# A nanobody against a viral metagenome ACB domain-containing protein

The target was an ACB domain-containing protein from a viral metagenome.

Target sequence: MELNLEQQFQDYVALIKTKDPLPSDSDLLILYGLYKQSTQGDCNTPQPWSIQLAARARWDAWYKNYGMDRNVAMEKYIEKVNELMDEQNGGQ

Starting nanobody, numbered sequentially along the chain: QVQLQESGGGLVQAGGSLRLSCAASGNPLSDYLVGWYRQAPGKEREFVAAIYSDGRIVYADSVKGRFTISRDNAKNTVYLQMNSLKPEDTAVYYCASVLYGYWGQGTQVTVSS

Modelled complex:
Amino acid sequence: MELNLEQQFQDYVALIKTKDPLPSDSDLLILYGLYKQSTQGDCNTPQPWSIQLAARARWDAWYKNYGMDRNVAMEKYIEKVNELMDEQNGGQ
Amino acid sequence: QVQLQESGGGLVQAGGSLRLSCAASGNPLSDYLVGWYRQAPGKEREFVAAIYSDGRIVYADSVKGRFTISRDNAKNTVYLQMNSLKPEDTAVYYCASVLYGYWGQGTQVTVSS
Repeated sequence: MELNLEQQFQDYVALIKTKDPLPSDSDLLILYGLYKQSTQGDCNTPQPWSIQLAARARWDAWYKNYGMDRNVAMEKYIEKVNELMDEQNGGQ
Repeated sequence: QVQLQESGGGLVQAGGSLRLSCAASGNPLSDYLVGWYRQAPGKEREFVAAIYSDGRIVYADSVKGRFTISRDNAKNTVYLQMNSLKPEDTAVYYCASVLYGYWGQGTQVTVSS
């Protein structure tokens, strides 16, 4: 049985929430940017002020993926989650 | 989960100094964007200062030149050095893991004139 990419993507969104310890902010922002590109496409909002820390960091992460095809963003998201879960599990 | 504990608050006269600490258990604070916020009675919580995992620092205009944020990775602690304190700095000060939305319980700073 071959699942569509969107279904696999959503399964991995759920999977990363189980990671312990939590991802670093760098990895969290990579995942966030790919998630936004996957679900909403190119960044289409104004950049927040620098003192709006969380909003600014998340926006910058989303903007980094500007122009990336949505399916490519989903594939990269899945790959990143696999990488993080493998590092956490220590290769079992 | 990141658990944050602020300390170092107290009563100080205007012009004085205090150093606040934000200590974490478990995860290293050096992996996270750590911010200090404050809330005075009847006012909204406002941003004070932050330090990014890569060491970049941001200050609110109202505290620039008077407050200094720093991090000691060996102690897993972020500090807020507050100099030249004014009565308008009176507030409960909170540290936060900003992107994850985890907050400490706060430490009271009271600046008397």

All structures and changes in binding described here were computed, and none was measured.

## CDR2 and CDR3 contacts

The first mutant carried p.Ala50Gly. In the starting binder, Ala50 of CDR2 rested against the target's Leu53. The predicted outcome, with the starting design as the point of comparison, was a gain. Gly50 only grazed target Leu53, but the binder's Val58 picked up contacts with target Ser50 and Ile51, while the binder's Tyr102 lost touch with target Leu22. Removing the methyl group may have let this face of the nanobody settle closer to the target. The mutant became the running best.

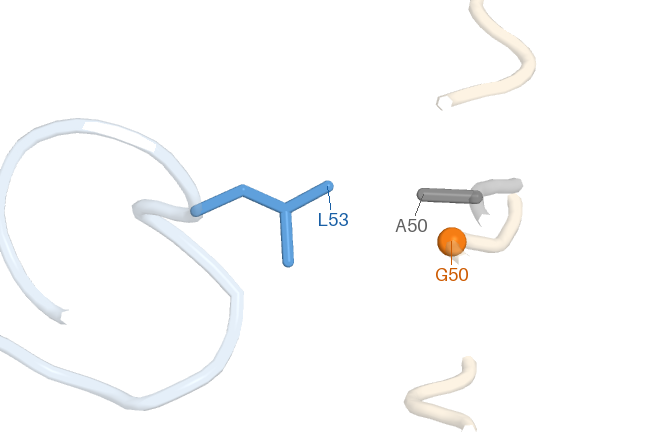
Close-up of p.Ala50Gly beside target Leu53, with the old side chain in gray, the new one in orange and target residues in blue. Throughout, dashed lines are the polar contacts of just the one model drawn; some don't hold up in repeat predictions, and the text doesn't count them.

The edit p.Tyr100Phe removed the hydroxyl from a CDR3 tyrosine that lay against target Leu22 and Leu28 and hydrogen-bonded to the backbone of target Pro23. When it was introduced, the prediction showed looser binding. Phe100 still met both leucines but could not form the hydrogen bond, so the hydroxyl probably contributed something that the ring alone could not. Tyr100 was retained.

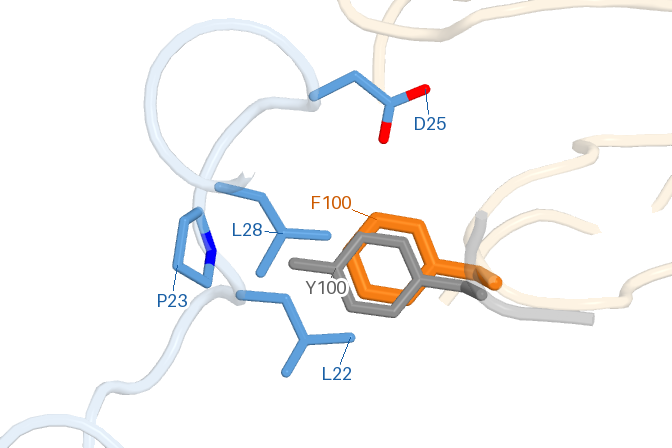
Close-up of p.Tyr100Phe with target Leu22, Pro23, Asp25 and Leu28.

In CDR2, p.Ser53Phe replaced a small polar residue that only brushed the target's Ser26. The change was predicted to help. The binder's new Phe53 lay against Asp25, Ser26 and Leu29 on a target helix. The ring likely covered surface that serine was too short to reach, with target Leu29 offering a suitable nonpolar partner. This edit joined Gly50 in the running best.

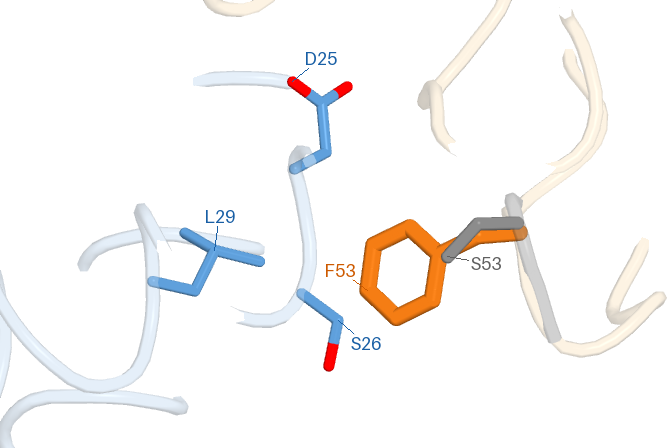
Close-up of p.Ser53Phe with target Asp25, Ser26 and Leu29.

Next came p.Leu99Gly in CDR3. Leu99 touched target Asp25, Leu29, Ala54 and Arg58, and its backbone hydrogen-bonded to that arginine. The bottom line was much poorer predicted binding. The mutant could not be placed on the target with confidence, so its contacts were unknown. Leucine had spanned two helical stretches of the target, and glycine presumably left a gap there while making the loop more flexible. The edit was dropped.

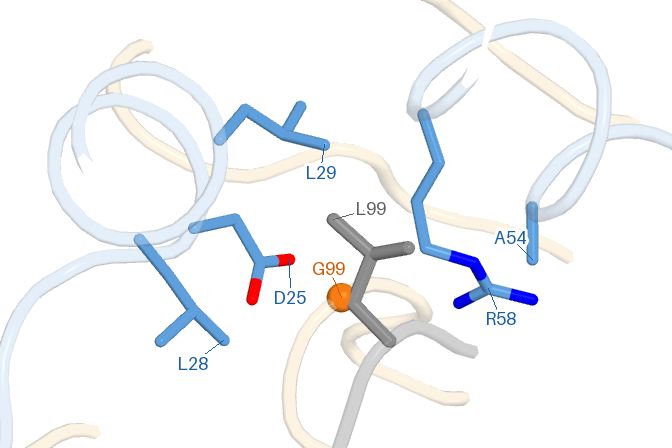
Close-up of p.Leu99Gly with target Asp25, Leu28, Leu29, Ala54 and Arg58.

## Binder Tyr52 and the neighbouring loops

The edit p.Tyr52Leu changed a CDR2 residue that made only light contact with target Leu53, Arg56 and Ala57. The model indicated that it would severely compromise binding. Leu52 kept just a faint contact with target Leu53, the binder's Val58 came away from that leucine, and the binder's Arg56 moved close to the like-charged target Arg56. New hydrogen bonds, from binder Asp31 to target Ser26 through their backbones and from binder Ser97 to target Asp25, evidently did not compensate. The tyrosine may have helped position CDR2, and it stayed in the running best.

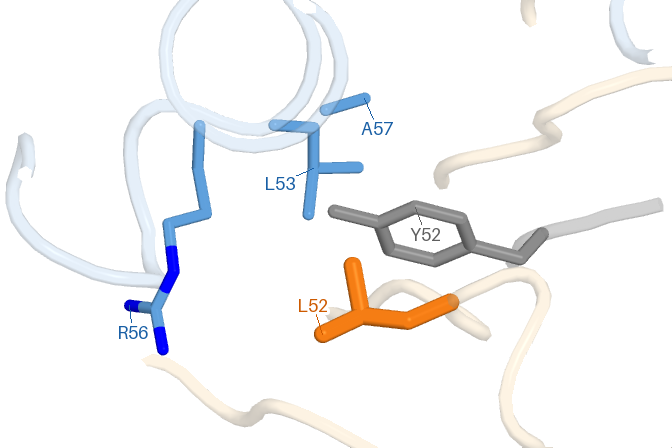
Close-up of p.Tyr52Leu with target Leu53, Arg56 and Ala57.

In CDR1, p.Asp31Asn neutralised a residue that sat against target Ser24 and shared a backbone-to-backbone hydrogen bond with target Asp25. With this edit, the binder was predicted to grip the target about as well as the running best did. Asn31 preserved both interactions, although the binder's Val98 lost contact with target Leu53. A main-chain hydrogen bond does not require a charged side chain, which may explain why the similarly sized amide was tolerated. Asp31 was kept.

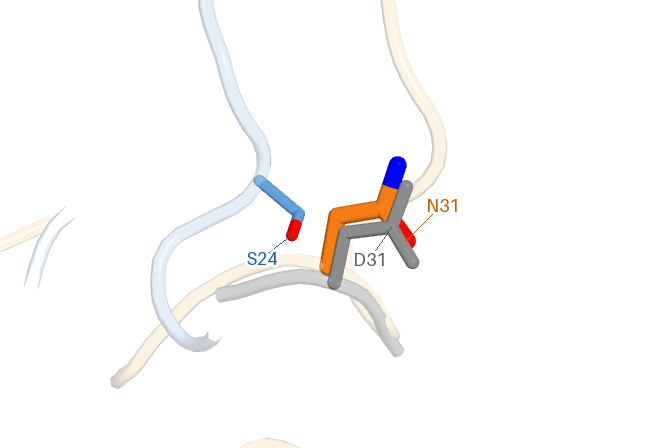
Close-up of p.Asp31Asn with target Ser24.

With p.Tyr100Pro, the edits returned to the CDR3 tyrosine that touched target Leu22 and Leu28 and bonded to the Pro23 backbone. Against the running best, the computed outcome was a large loss. Pro100 reached only Leu28. Elsewhere, binder Asp31 gained a backbone hydrogen bond with target Ser26, and binder Tyr32 met target Ser24. Like phenylalanine, proline lacked the hydroxyl, but it also gave up the aromatic ring's reach and may have constrained the loop. It was not carried forward.

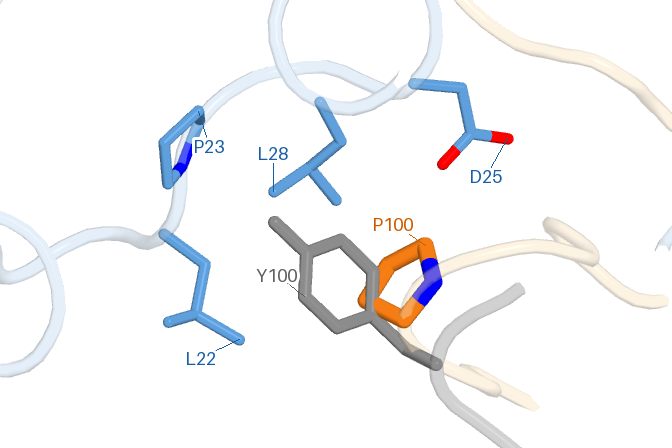
Close-up of p.Tyr100Pro with target Leu22, Pro23, Asp25 and Leu28.

The edit p.Gly35Leu added a side chain at the end of CDR1, where the glycine had only grazed target Leu53. Once it was introduced, the prediction showed far looser binding. No reliable arrangement of the complex emerged. A plausible reading was that the bulky leucine took up room needed by target Leu53 or by neighbouring binder residues. Gly35 remained.

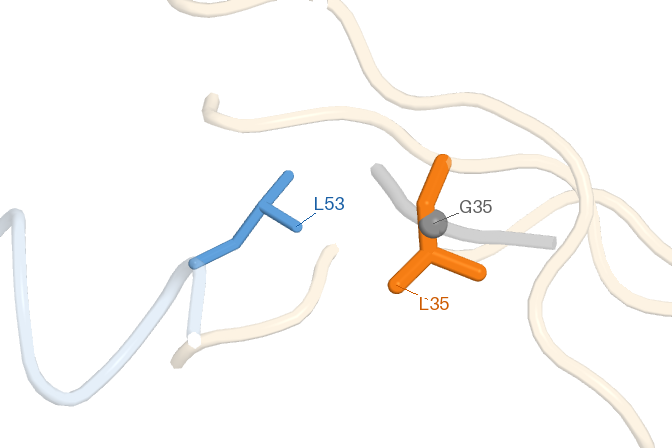
Close-up of p.Gly35Leu with target Leu53.

The mutant with p.Tyr52Pro again replaced the CDR2 tyrosine that lightly touched target Leu53, Arg56 and Ala57. In the model, the change seemed to hurt. Pro52 only brushed target Leu53, and the binder's Val58 and Val98 both lost their hold on that residue. Binder Asp31 and Ser97 gained the same hydrogen bonds as in the Leu52 mutant, and binder Tyr32 reached target Ser24. The similar shifts suggested that removing the tyrosine changed how the whole binder sat. The running best was unchanged.

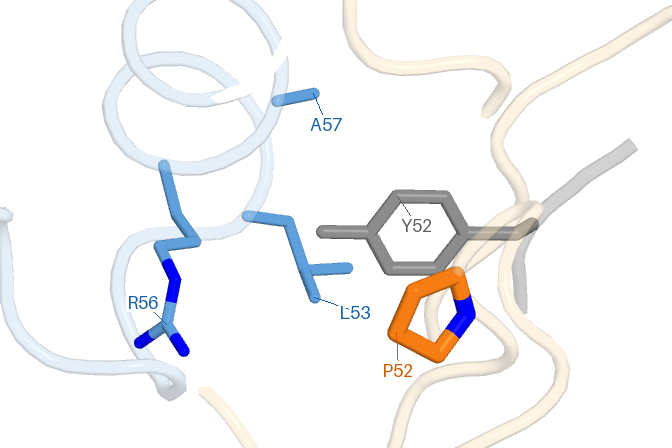
Close-up of p.Tyr52Pro with target Leu53, Arg56 and Ala57.

## Around target Leu53

The edit p.Leu33Phe enlarged a CDR1 residue that, in the running best, lay against target Leu53 and hydrogen-bonded through its backbone to target Asp25. The bottom line was a steep fall in predicted binding. Phe33 kept both interactions, so the contacts did not explain the result. The rigid ring may simply have fitted the space less well than leucine, which was retained.

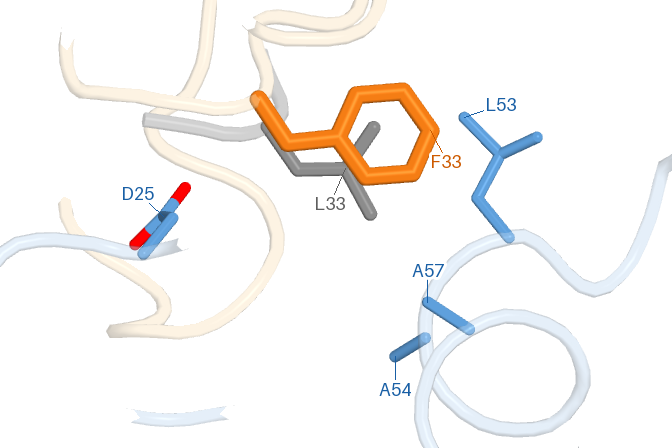
Close-up of p.Leu33Phe with target Asp25, Leu53, Ala54 and Ala57.

One position along, p.Val34Asp put a charge in place of a valine that had minimal contact with target Leu53. This edit was expected to leave binding badly compromised. Asp34 was just as marginal to the interface, but the binder's Phe53 lost contact with target Asp25. This position usually points into a nanobody's core, so a buried carboxylate could have disturbed the support for the binding loops. The edit was discarded.

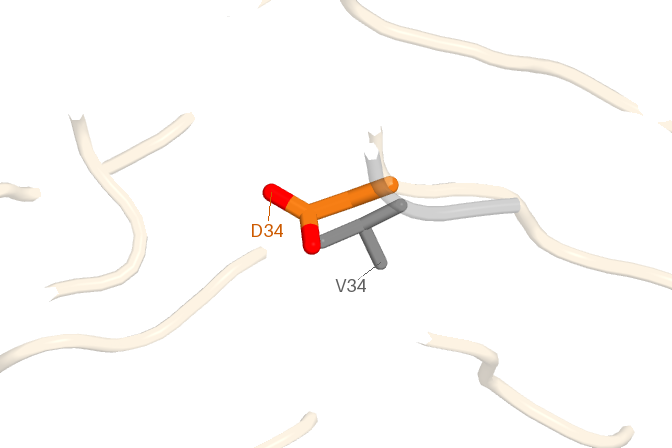
Close-up of p.Val34Asp, with no target residue near enough to be drawn.

In CDR2, p.Val58Leu lengthened a side chain that nestled against target Ser50, Ile51 and Leu53. With it, the modelled binder gripped the target far worse. Leu58 still met target Ser50 and Ile51 but no longer touched Leu53. Since both side chains are hydrophobic, shape was the likely cause, with the compact, beta-branched valine fitting the patch better. Val58 stayed.

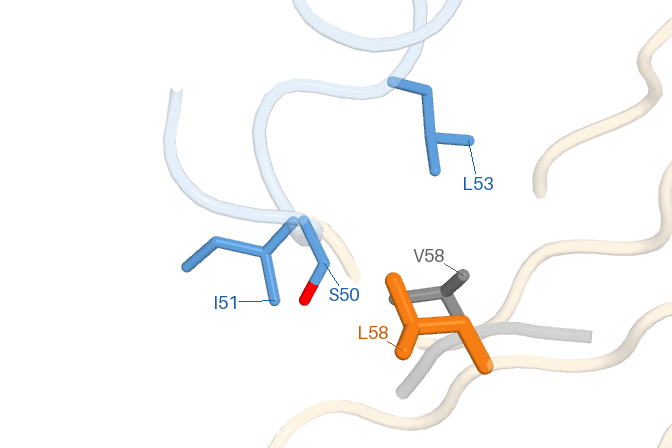
Close-up of p.Val58Leu with target Ser50, Ile51 and Leu53.

## Target Leu22 to Asp25, and binder position 52

The edit p.Tyr100Phe was then repeated on a running best that now included Phe53. As before, the binder's Tyr100 touched target Leu22 and Leu28 and bonded to the Pro23 backbone. The predicted outcome in this comparison was a large loss. Phe100 again kept the leucine contacts without the hydrogen bond, and this time the binder's Leu99 also slipped off target Arg58. The hydroxyl may therefore have helped hold the neighbouring part of CDR3 in place. Tyr100 was kept.

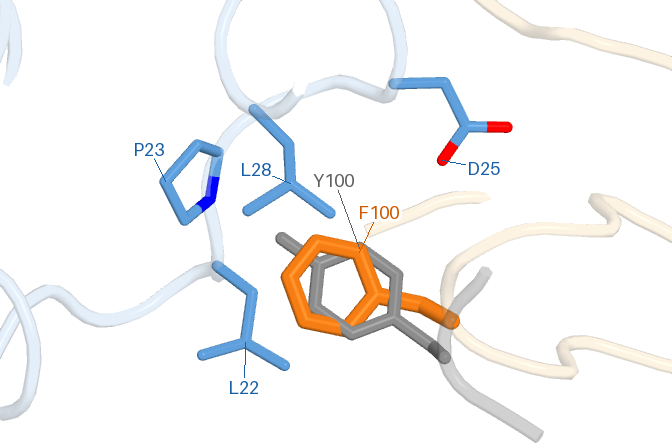
Close-up of the repeated p.Tyr100Phe with target Leu22, Pro23, Asp25 and Leu28.

In CDR1, p.Tyr32Arg replaced a tyrosine that rested against target Asp25. When it was introduced, the prediction showed tighter binding. Arg32 kept that contact, formed a salt bridge with Asp25 and hydrogen-bonded to the backbone of target Pro23. The long, positively charged side chain probably suited a site that offered both a carboxylate and a backbone carbonyl. It joined Gly50 and Phe53 in the running best.

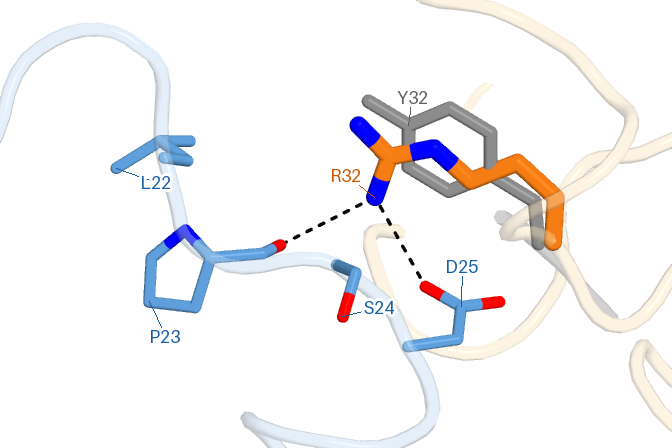
Close-up of p.Tyr32Arg with target Leu22, Pro23, Ser24 and Asp25.

The edit p.Tyr52Gln tried a flexible polar side chain in place of the tyrosine that skimmed target Leu53, Arg56 and Ala57. The change was predicted to hurt. Gln52 made no consistent contact with the target, although the binder's Leu99 gained one with target Leu28. Leucine, proline and glutamine had all fallen short here, which suggested that the tyrosine's size or shape mattered more than its light contacts implied. Tyr52 remained.

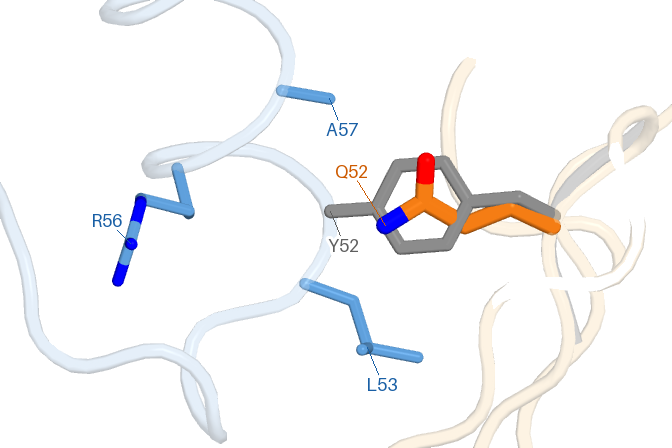
Close-up of p.Tyr52Gln with target Leu53, Arg56 and Ala57.

The edit p.Arg32Asp reversed the charge of the binder residue that paired with target Asp25 and bonded to the Pro23 backbone. The bottom line was poorer predicted binding. Asp32 still touched target Asp25, but the salt bridge and hydrogen bond were gone, and like charges now sat close together. Binder Leu99 also lost its packing against target Arg58, while binder Asp31 gained a backbone hydrogen bond with target Ser26. The result supported charge pairing as a reason for the arginine's benefit, and Arg32 was kept.

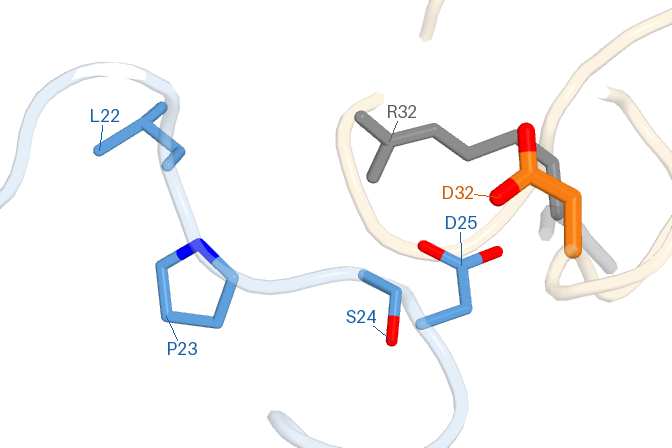
Close-up of p.Arg32Asp with target Leu22, Pro23, Ser24 and Asp25.

## The whole interface

The best design overall carried p.Tyr32Arg + p.Ala50Gly + p.Ser53Phe. It was predicted to bind far better than the starting nanobody, and its interface was modelled with confidence.

Final sequence: QVQLQESGGGLVQAGGSLRLSCAASGNPLSDRLVGWYRQAPGKEREFVAGIYFDGRIVYADSVKGRFTISRDNAKNTVYLQMNSLKPEDTAVYYCASVLYGYWGQGTQVTVSS

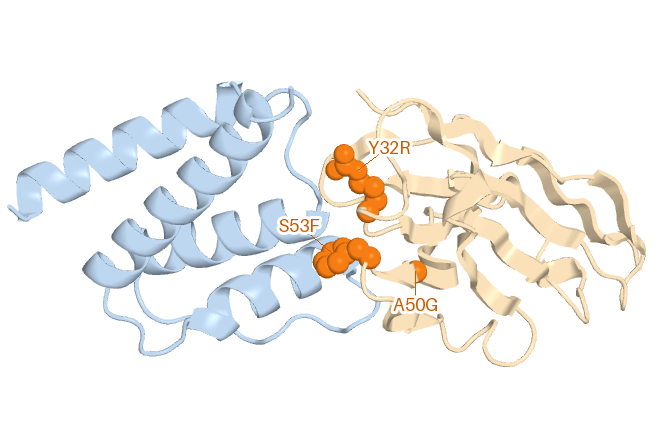
The final complex, with the target in pale blue, the binder in pale orange and the side chains that differ from the start as orange spheres.

Along the target's Leu22 to Leu29 stretch, the predictions favored polar partners backed by nonpolar packing. At binder position 32 they preferred arginine, which paired with target Asp25 and reached the Pro23 backbone. At 100 they preferred tyrosine, with its ring on target Leu22 and Leu28 and its hydroxyl on the Pro23 backbone. Phenylalanine at binder position 53 covered target Asp25, Ser26 and Leu29, and leucine at 99 linked this region to target Ala54 and Arg58. Binder positions 31 and 33 bonded to target Asp25 through their backbones, and 31 accepted either aspartate or asparagine.

Around target Ile51 and Leu53, the predictions favored a close hydrophobic fit from the binder's Leu33 and Val58, with glycine at 35 and 50 apparently leaving room. The binder's Phe47 also lay on this patch and Val98 met target Ala54, though neither was varied. Tyr52 and Val34 of the binder seemed to play supporting roles despite their faint contacts.

The edits to avoid, by these predictions, were added bulk at binder positions 33, 35 and 58, negative charge at 32 or 34, removal of the Leu99 side chain, and loss of the tyrosine at 52 or 100.